# Tuning a minibinder against a CBS domain protein

The target is a CBS domain-containing protein from Pseudomonadota, and the sequence used here may represent just one of its domains. The binding site is made largely of loops, bordered by helices and strands. A 66-residue minibinder meets it with its second and third helices.

Target sequence: MLASLKVKDYMNGTKLTFTPEMEIRRAIHQLIEFKISGAPVIDQRGNMIGFLSEKDCMQVALNAAYQGEAAGRVEEFMHHGVETIDYEASIIDVADIFLRKAYKCMPVIKENRLVGSITRQGILKALEKTANPDSRKPISSQSTKQTIHVSSPN

Starting binder sequence: MREEFFEELYERAKAIVEENEDDEDEIYREFFGLFRELYDEYFPNDPEFFAELLQVAQEILYELLQ

This is the structural model for those sequences.
């Protein structure tokens, strides 16, 4: 039954993470090497504090073009306010979010710690396993989603 | 302790890759769970090394998948 499927069973493992102190050019290299469009930024203890995307890295490219060689740390370019989903959330709850928002993926957390990511493809795999895309559960929504904002330590 | 941690991580990661050779998403999921479990075992009093060691671990798994 689709309503019993949990994010933790269909989420992807995190392929790559950054730290805020990482040099930005190393982070860009890893995005290229791993062939992904962005990755979570975690603090030393594994709490999610931001996200660095290819789009965020375009500012680095512009800085290099205007100022010569760009330098800086991931935290200077990452964005905040990343909407997340709870580890125990139902697939239906996440599917509803993806229908209402333009997200392509969402970080998955357990008690503020990053534990994975869920994509539209992950949801489609769950739906394909049930072979019933018409199943839906009325949303009485205890959504377990969480937005993580990093307070700048400045 | 770090060398012993990464030696065990590497050997168990190889097993994960071999057991799931057609499912990269499952490999990454099991690997991340393994990393967290071993981290808590080897470094129960040192929560501040998590991100650093995870970075190294992710490179190890990437190389195993090549």

All structures and binding effects described here come from computer modelling rather than measurement. Each trial changes the binder and is compared with the parent sequence, meaning the best design up to that point.

## Trial 1: p.Gln58Leu

With p.Gln58Leu, predicted affinity is much lower. In the parent sequence, this third-helix glutamine rests against target Lys15 and Leu16 and hydrogen-bonds to target Thr17, including its backbone. The variant cannot be placed reliably on the target. Leucine is similar in size but has no polar side-chain atoms, so losing those bonds is the likely cause.

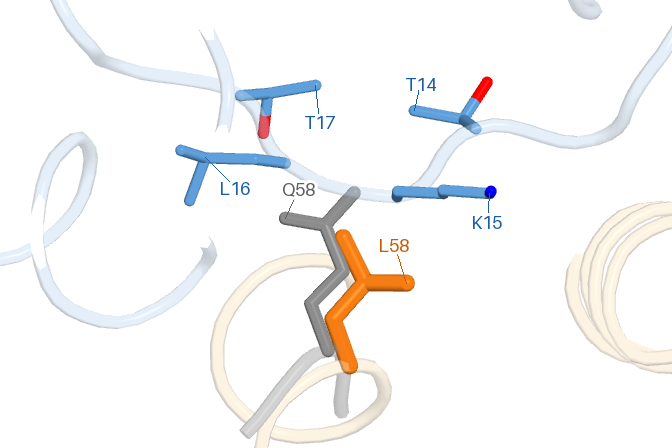
The p.Gln58Leu change beside target Lys15, Leu16 and Thr17, with the old side chain gray, the new one orange and target residues blue. Dashes in these pictures mark polar contacts in a single prediction; only those that persist from model to model count as bonds in the text.

## Trial 2: p.Arg29Tyr

The change p.Arg29Tyr is expected to reduce affinity. From the second helix, binder Arg29 donates a hydrogen bond to the backbone of target Asp9. Tyrosine only grazes target Lys8 and Met11 through Gly13, and a new salt bridge from binder Glu48 to target Arg45 does not compensate. A rigid ring probably reaches this backbone less easily than a flexible, basic side chain.

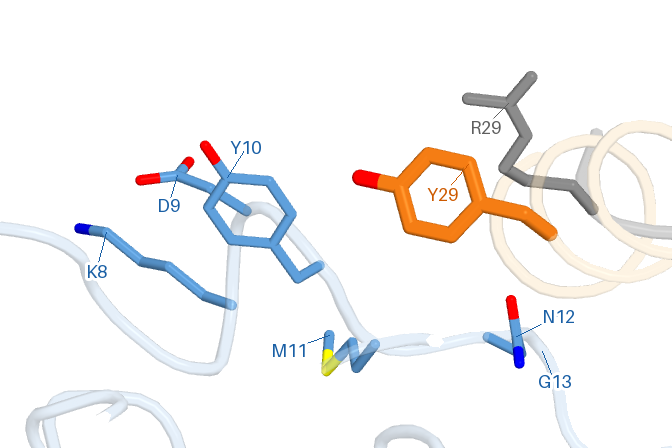
The p.Arg29Tyr change near target Lys8 through Gly13.

## Trial 3: p.Glu48Asp, p.Leu54Lys and p.Tyr62Trp

Together, p.Glu48Asp, p.Leu54Lys and p.Tyr62Trp have a strongly negative predicted effect. Binder Asp48 gains a salt bridge to target Arg45, Lys54 trades leucine's contact with target Thr17 for a bond to the target Thr14 backbone, and Trp62 stays against target Glu33 and Phe34. However, binder Phe32 loses target Leu114 and Val115, and binder Arg36 loses its bond to that leucine. These losses may outweigh the gains, but no single change can be blamed.

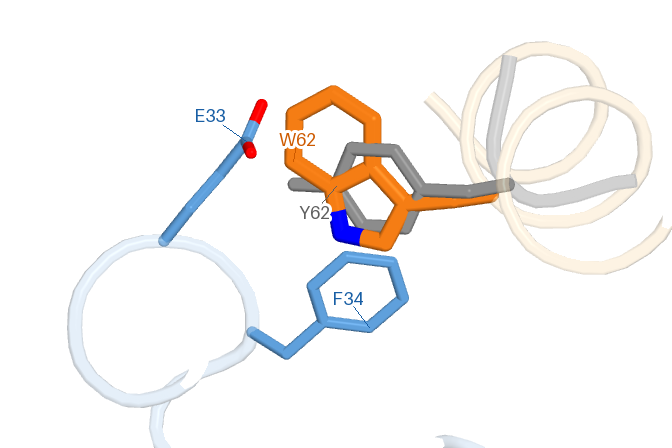
The p.Tyr62Trp change beside target Glu33 and Phe34.

## Trial 4: p.Ala51Lys

Introducing p.Ala51Lys is predicted to be very harmful. Binder Ala51 nestles against target Ile42 and Gln44, close enough for a hydrogen bond between its backbone and that of Gln44. With lysine, the model finds no dependable binding arrangement. Such a close approach probably leaves no room for a long side chain.

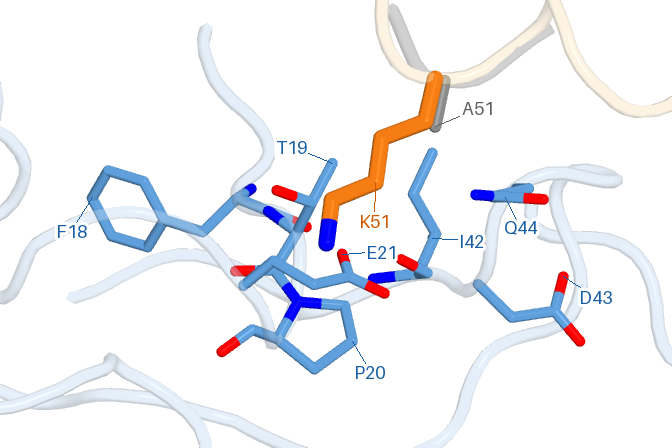
The p.Ala51Lys variant laid onto the earlier design's pose, near target Thr19, Ile42 and Gln44.

## Trial 5: p.Tyr28Thr and p.Phe49Gln

Predicted affinity is lower with p.Tyr28Thr and p.Phe49Gln. Binder position 28 still touches target Gly13 and Lys15, and position 49 still only brushes target Gln44. Elsewhere, a salt bridge to target Arg45 appears, but binder Phe32 loses target Thr14, and binder Gln55 and Glu59 lose bonds to target Arg26 and Gln30, respectively. Removing both rings may reduce surface coverage or weaken the binder's fold.

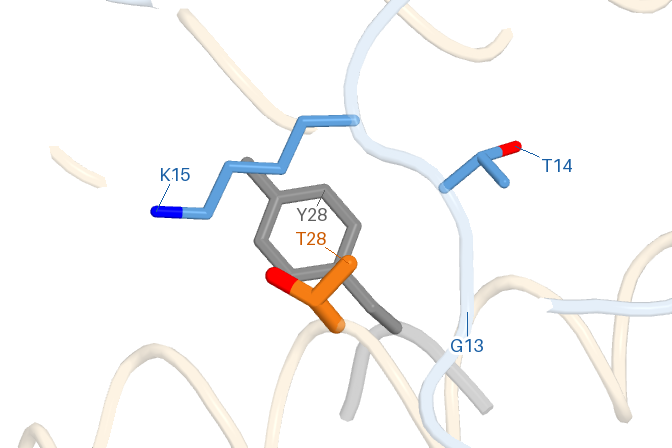
The p.Tyr28Thr change beside target Gly13, Thr14 and Lys15.

## Trial 6: p.Phe50Tyr

The change p.Phe50Tyr is expected to enhance affinity. Binder position 50 keeps its backbone bond to target Gln44 and its contacts with target Arg45 and Gly46, while exchanging target Ile42 for Arg113. That arginine also gains a salt bridge with binder Asp40 and no longer sits close to the like-charged binder Arg36.

Tyrosine's hydroxyl plausibly suits this polar neighborhood, and the improved charge pairing may offset the bonds that binder Arg29 and Arg36 lose to target Asp9 and Leu114. Tyr50 joins the parent sequence.

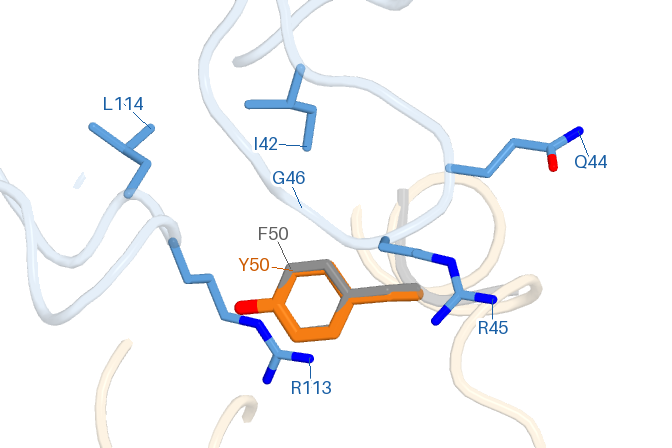
The p.Phe50Tyr change among target Ile42, Gln44, Arg45, Gly46 and Arg113.

## Trial 7: p.Ala51Tyr and p.Tyr62Glu

Combining p.Ala51Tyr with p.Tyr62Glu gives far lower predicted affinity, and the binder's placement becomes uncertain. Tyrosine brings bulk to the spot where alanine fits against target Ile42 and Gln44. Glutamate removes the ring lying against target Phe34 and puts negative charge near target Glu33. Either could hurt, though crowding at binder position 51 would agree with the lysine result.

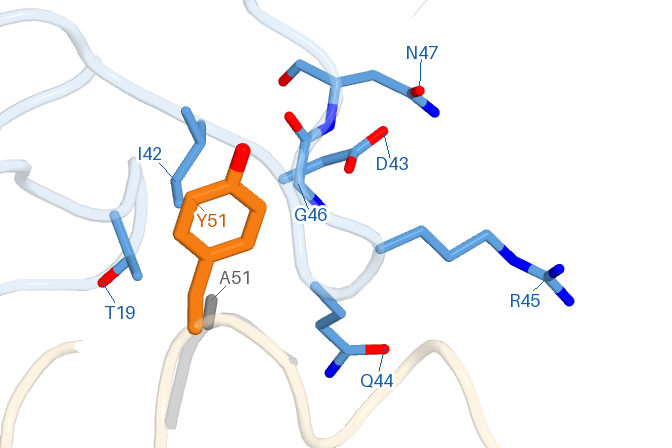
The p.Ala51Tyr variant laid onto the earlier design's pose, near target Thr19 and Ile42 through Asn47.

## Trial 8: p.Tyr28Phe and p.Phe32Asn

For p.Tyr28Phe with p.Phe32Asn, the predicted effect is positive. Binder Phe28 preserves the ring contact with target Gly13 and Lys15. Asn32 gives up target Leu114 and Val115 but stays against Gly13 and Thr14, adding a hydrogen bond to the Thr14 backbone. Binder Tyr62 also gains a bond to the target Lys15 backbone while leaving Glu33.

A small amide may suit the loop's exposed backbone better than a nonpolar ring, although the two changes are not tested separately. Both are carried forward.

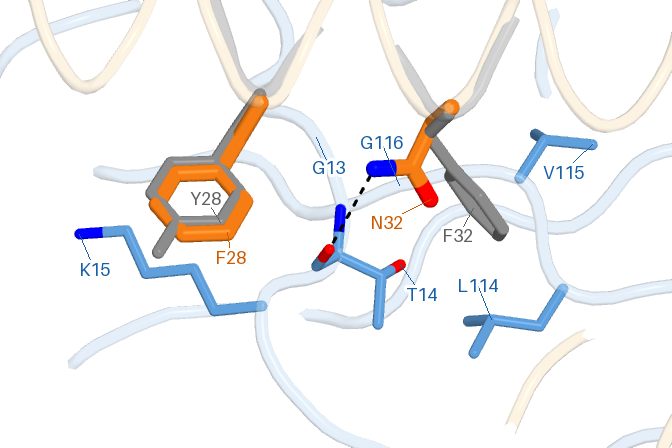
The p.Phe32Asn and p.Tyr28Phe changes near target Gly13, Thr14, Lys15 and Val115.

## Trial 9: p.Phe49Tyr, p.Leu54Glu and p.Tyr62Leu

The set p.Phe49Tyr, p.Leu54Glu and p.Tyr62Leu is predicted to be harmful. Binder position 49 remains marginal, and Glu54 turns a faint contact with target Thr17 into a hydrogen bond. Leu62 still touches target Phe34 but cannot make tyrosine's bond to target Lys15. Losing the ring at 62 or partly burying a charge at 54 could account for the decline.

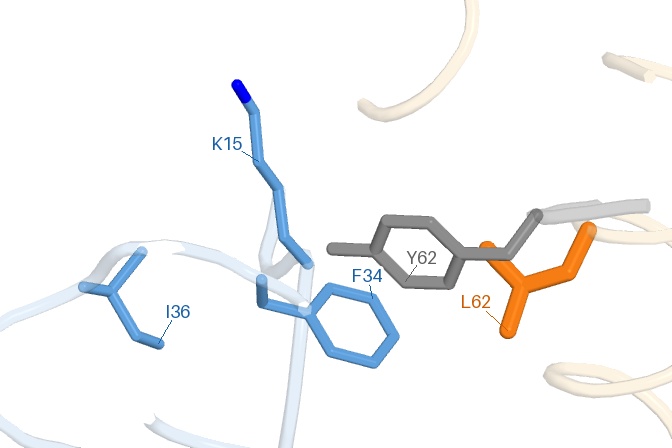
The p.Tyr62Leu change near target Lys15, Phe34 and Ile36.

## Trial 10: p.Ala51Pro and p.Leu54Arg

The pair p.Ala51Pro and p.Leu54Arg is expected to reduce affinity sharply. No trustworthy model of the complex emerges. Proline lacks a backbone NH and can distort a helix, which may disrupt the bond between binder position 51 and target Gln44. Arginine adds bulk and charge where leucine lightly touches target Thr17 and Ile42, so it could also contribute.

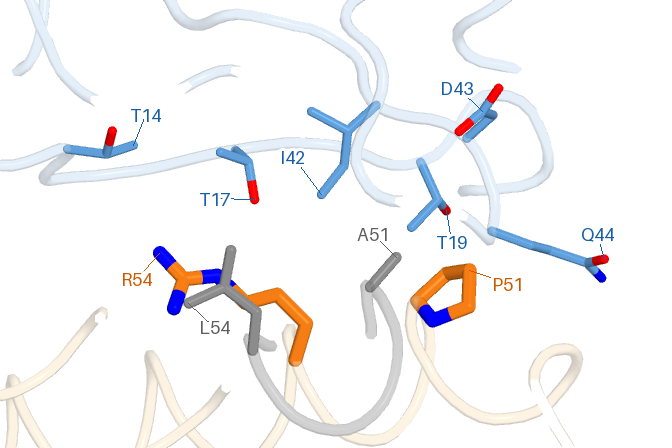
The p.Ala51Pro and p.Leu54Arg changes near target Thr17, Ile42 and Gln44.

## Trial 11: p.Arg36Phe

On its own, p.Arg36Phe is predicted to be harmless, with no clear benefit. Binder Arg36 touches target Val115 and hydrogen-bonds to its backbone, whereas phenylalanine keeps only the nonpolar contact. That bond therefore seems dispensable. The parent sequence stays as it is.

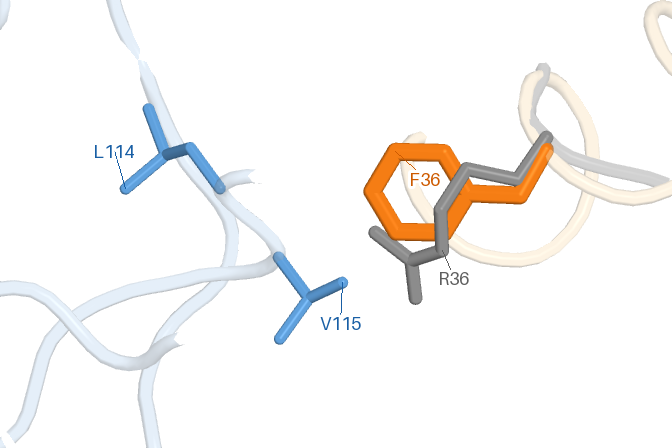
The p.Arg36Phe change beside target Leu114 and Val115.

## Trial 12: p.Gly33Phe, p.Arg36Phe and p.Tyr62Phe

With p.Gly33Phe, p.Arg36Phe and p.Tyr62Phe, predicted affinity is higher. Binder Gly33 makes no lasting contact, but Phe33 reaches target Met11, Tyr87 and Lys110. Binder Phe36 leaves target Val115 to binder Asn32 and lies along target Lys110, Glu111 and Arg113, whose carbon chains can support a ring. Phe62 loses the bond to target Lys15 but covers target Glu33 as well as Phe34.

Since p.Arg36Phe alone is neutral, the gain seems to need at least one of the other changes. The newly covered surface around binder position 33 is a plausible source, though it is not isolated. All three changes enter the parent sequence.

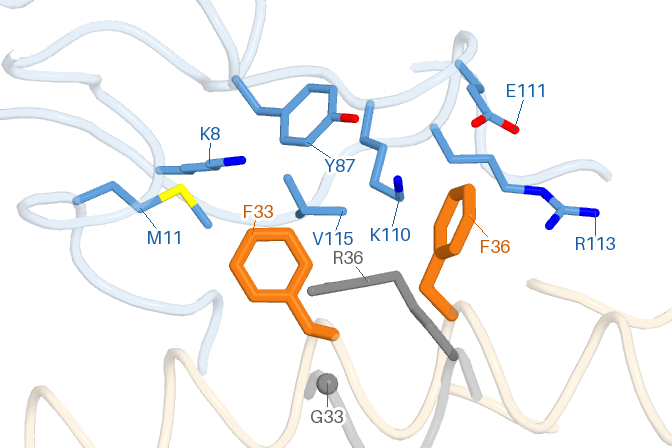
The p.Arg36Phe and p.Gly33Phe changes near target Met11, Tyr87, Lys110, Glu111 and Arg113.

## Trial 13: p.Arg29Lys and p.Glu48Asn

Predicted affinity is about the same with p.Arg29Lys and p.Glu48Asn. In the current parent sequence, binder Arg29 bonds to the backbones of target Asp9 and Met11. Lysine keeps the Asp9 bond and still touches Met11, while Asn48 adds a bond to target Arg45. Target Lys110 swaps its contact with binder Phe33 for a salt bridge with binder Glu37. These exchanges appear to balance, and neither change is kept.

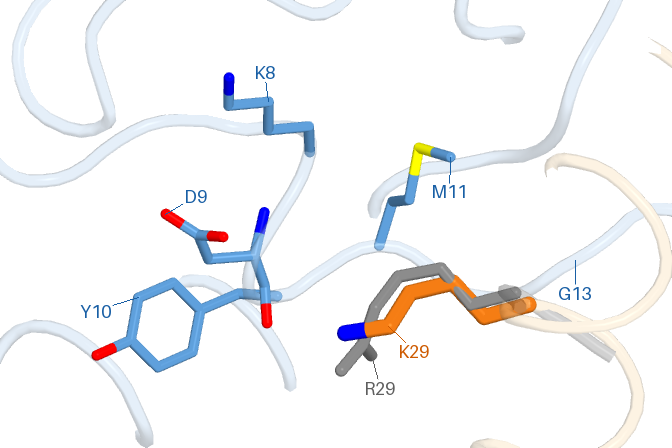
The p.Arg29Lys change near target Lys8, Asp9 and Met11.

## Trial 14: p.Arg29Ser, p.Glu48Leu and p.Gln55Thr

The predicted effect of p.Arg29Ser, p.Glu48Leu and p.Gln55Thr is strongly negative. Binder Ser29 loses the bonds to target Asp9 and Met11, and Thr55 loses the bond to the target Thr17 backbone. Leu48 settles against target Arg45, but binder Phe33 and Phe36 both lose target Lys110. The shorter side chains at 29 and 55 probably fail to reach their partners, though their shares of the loss are unknown.

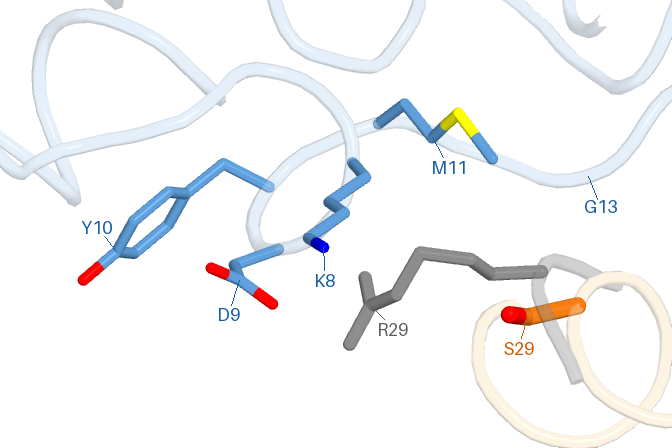
The p.Arg29Ser change near target Asp9, Met11 and Gly13.

## Trial 15: p.Arg29Lys

By itself, p.Arg29Lys has a neutral predicted effect. The lysine bonds to the backbones of target Lys8 and Asp9, rather than Asp9 and Met11, and still leans on Met11. Either long, basic side chain seems able to serve here. The parent sequence retains arginine.

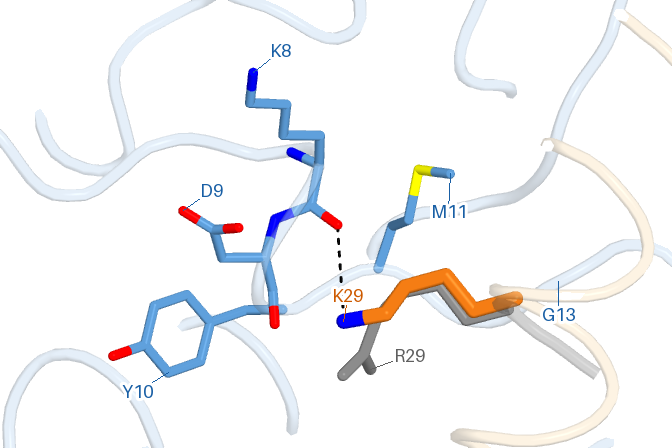
The p.Arg29Lys change beside target Lys8 through Met11.

## Trial 16: p.Asn32Phe and p.Phe36His

Making p.Asn32Phe and p.Phe36His together is expected to reduce affinity greatly. Binder Phe32 regains target Leu114 but forfeits the bond to the target Thr14 backbone. His36 touches only target Arg113, and binder Phe33 loses target Lys110. The result is consistent with a preference for asparagine at 32, but the shrunken aromatic patch may matter too.

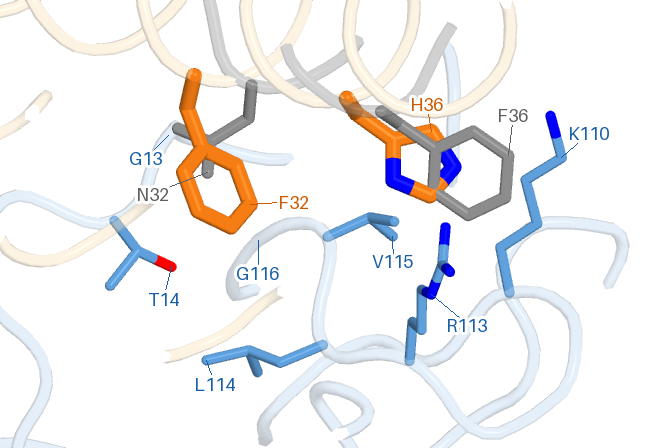
The p.Asn32Phe and p.Phe36His changes near target Thr14, Lys110, Arg113 and Val115.

## The resulting design

The best design comes from trial 12 and carries p.Tyr28Phe, p.Phe32Asn, p.Gly33Phe, p.Arg36Phe, p.Phe50Tyr and p.Tyr62Phe. Its predicted affinity is far higher than that of the starting binder, and its interface is modelled with confidence.

Final binder sequence: MREEFFEELYERAKAIVEENEDDEDEIFREFNFLFFELYDEYFPNDPEFYAELLQVAQEILFELLQ

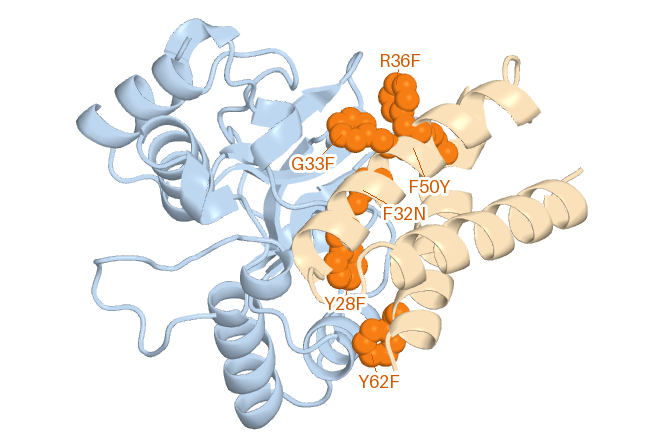
The whole final complex, with the target pale blue, the binder pale orange and side chains that differ from the start shown as orange spheres.

## What this target wants from a binder

The predictions favor polar side chains that reach the target's exposed backbone. On the binder, these are Gln58 and probably Gln55 facing target Thr17, arginine or lysine at 29 facing target Asp9, and probably Asn32 facing target Thr14. Near target Ile42 and Gln44, they favor a small alanine at binder position 51 with tyrosine beside it at 50. Binder Asp25 and Asp40 pair with target Lys125 and Arg113, though neither is varied.

The favored design also places phenylalanines at binder position 28 against target Gly13 and Lys15, at 33 and 36 around target Lys110, and at 62 against target Phe34. Their benefit appears only in combinations.

The predictions argue against bulk or proline at 51, leucine at 58, and tyrosine or a short side chain at 29. Charged residues at 54 also warrant caution, although they are only tried alongside other changes. Extra contacts from binder position 48 to target Arg45 never accompany a predicted gain, so an added bond is best judged by what happens across the whole interface.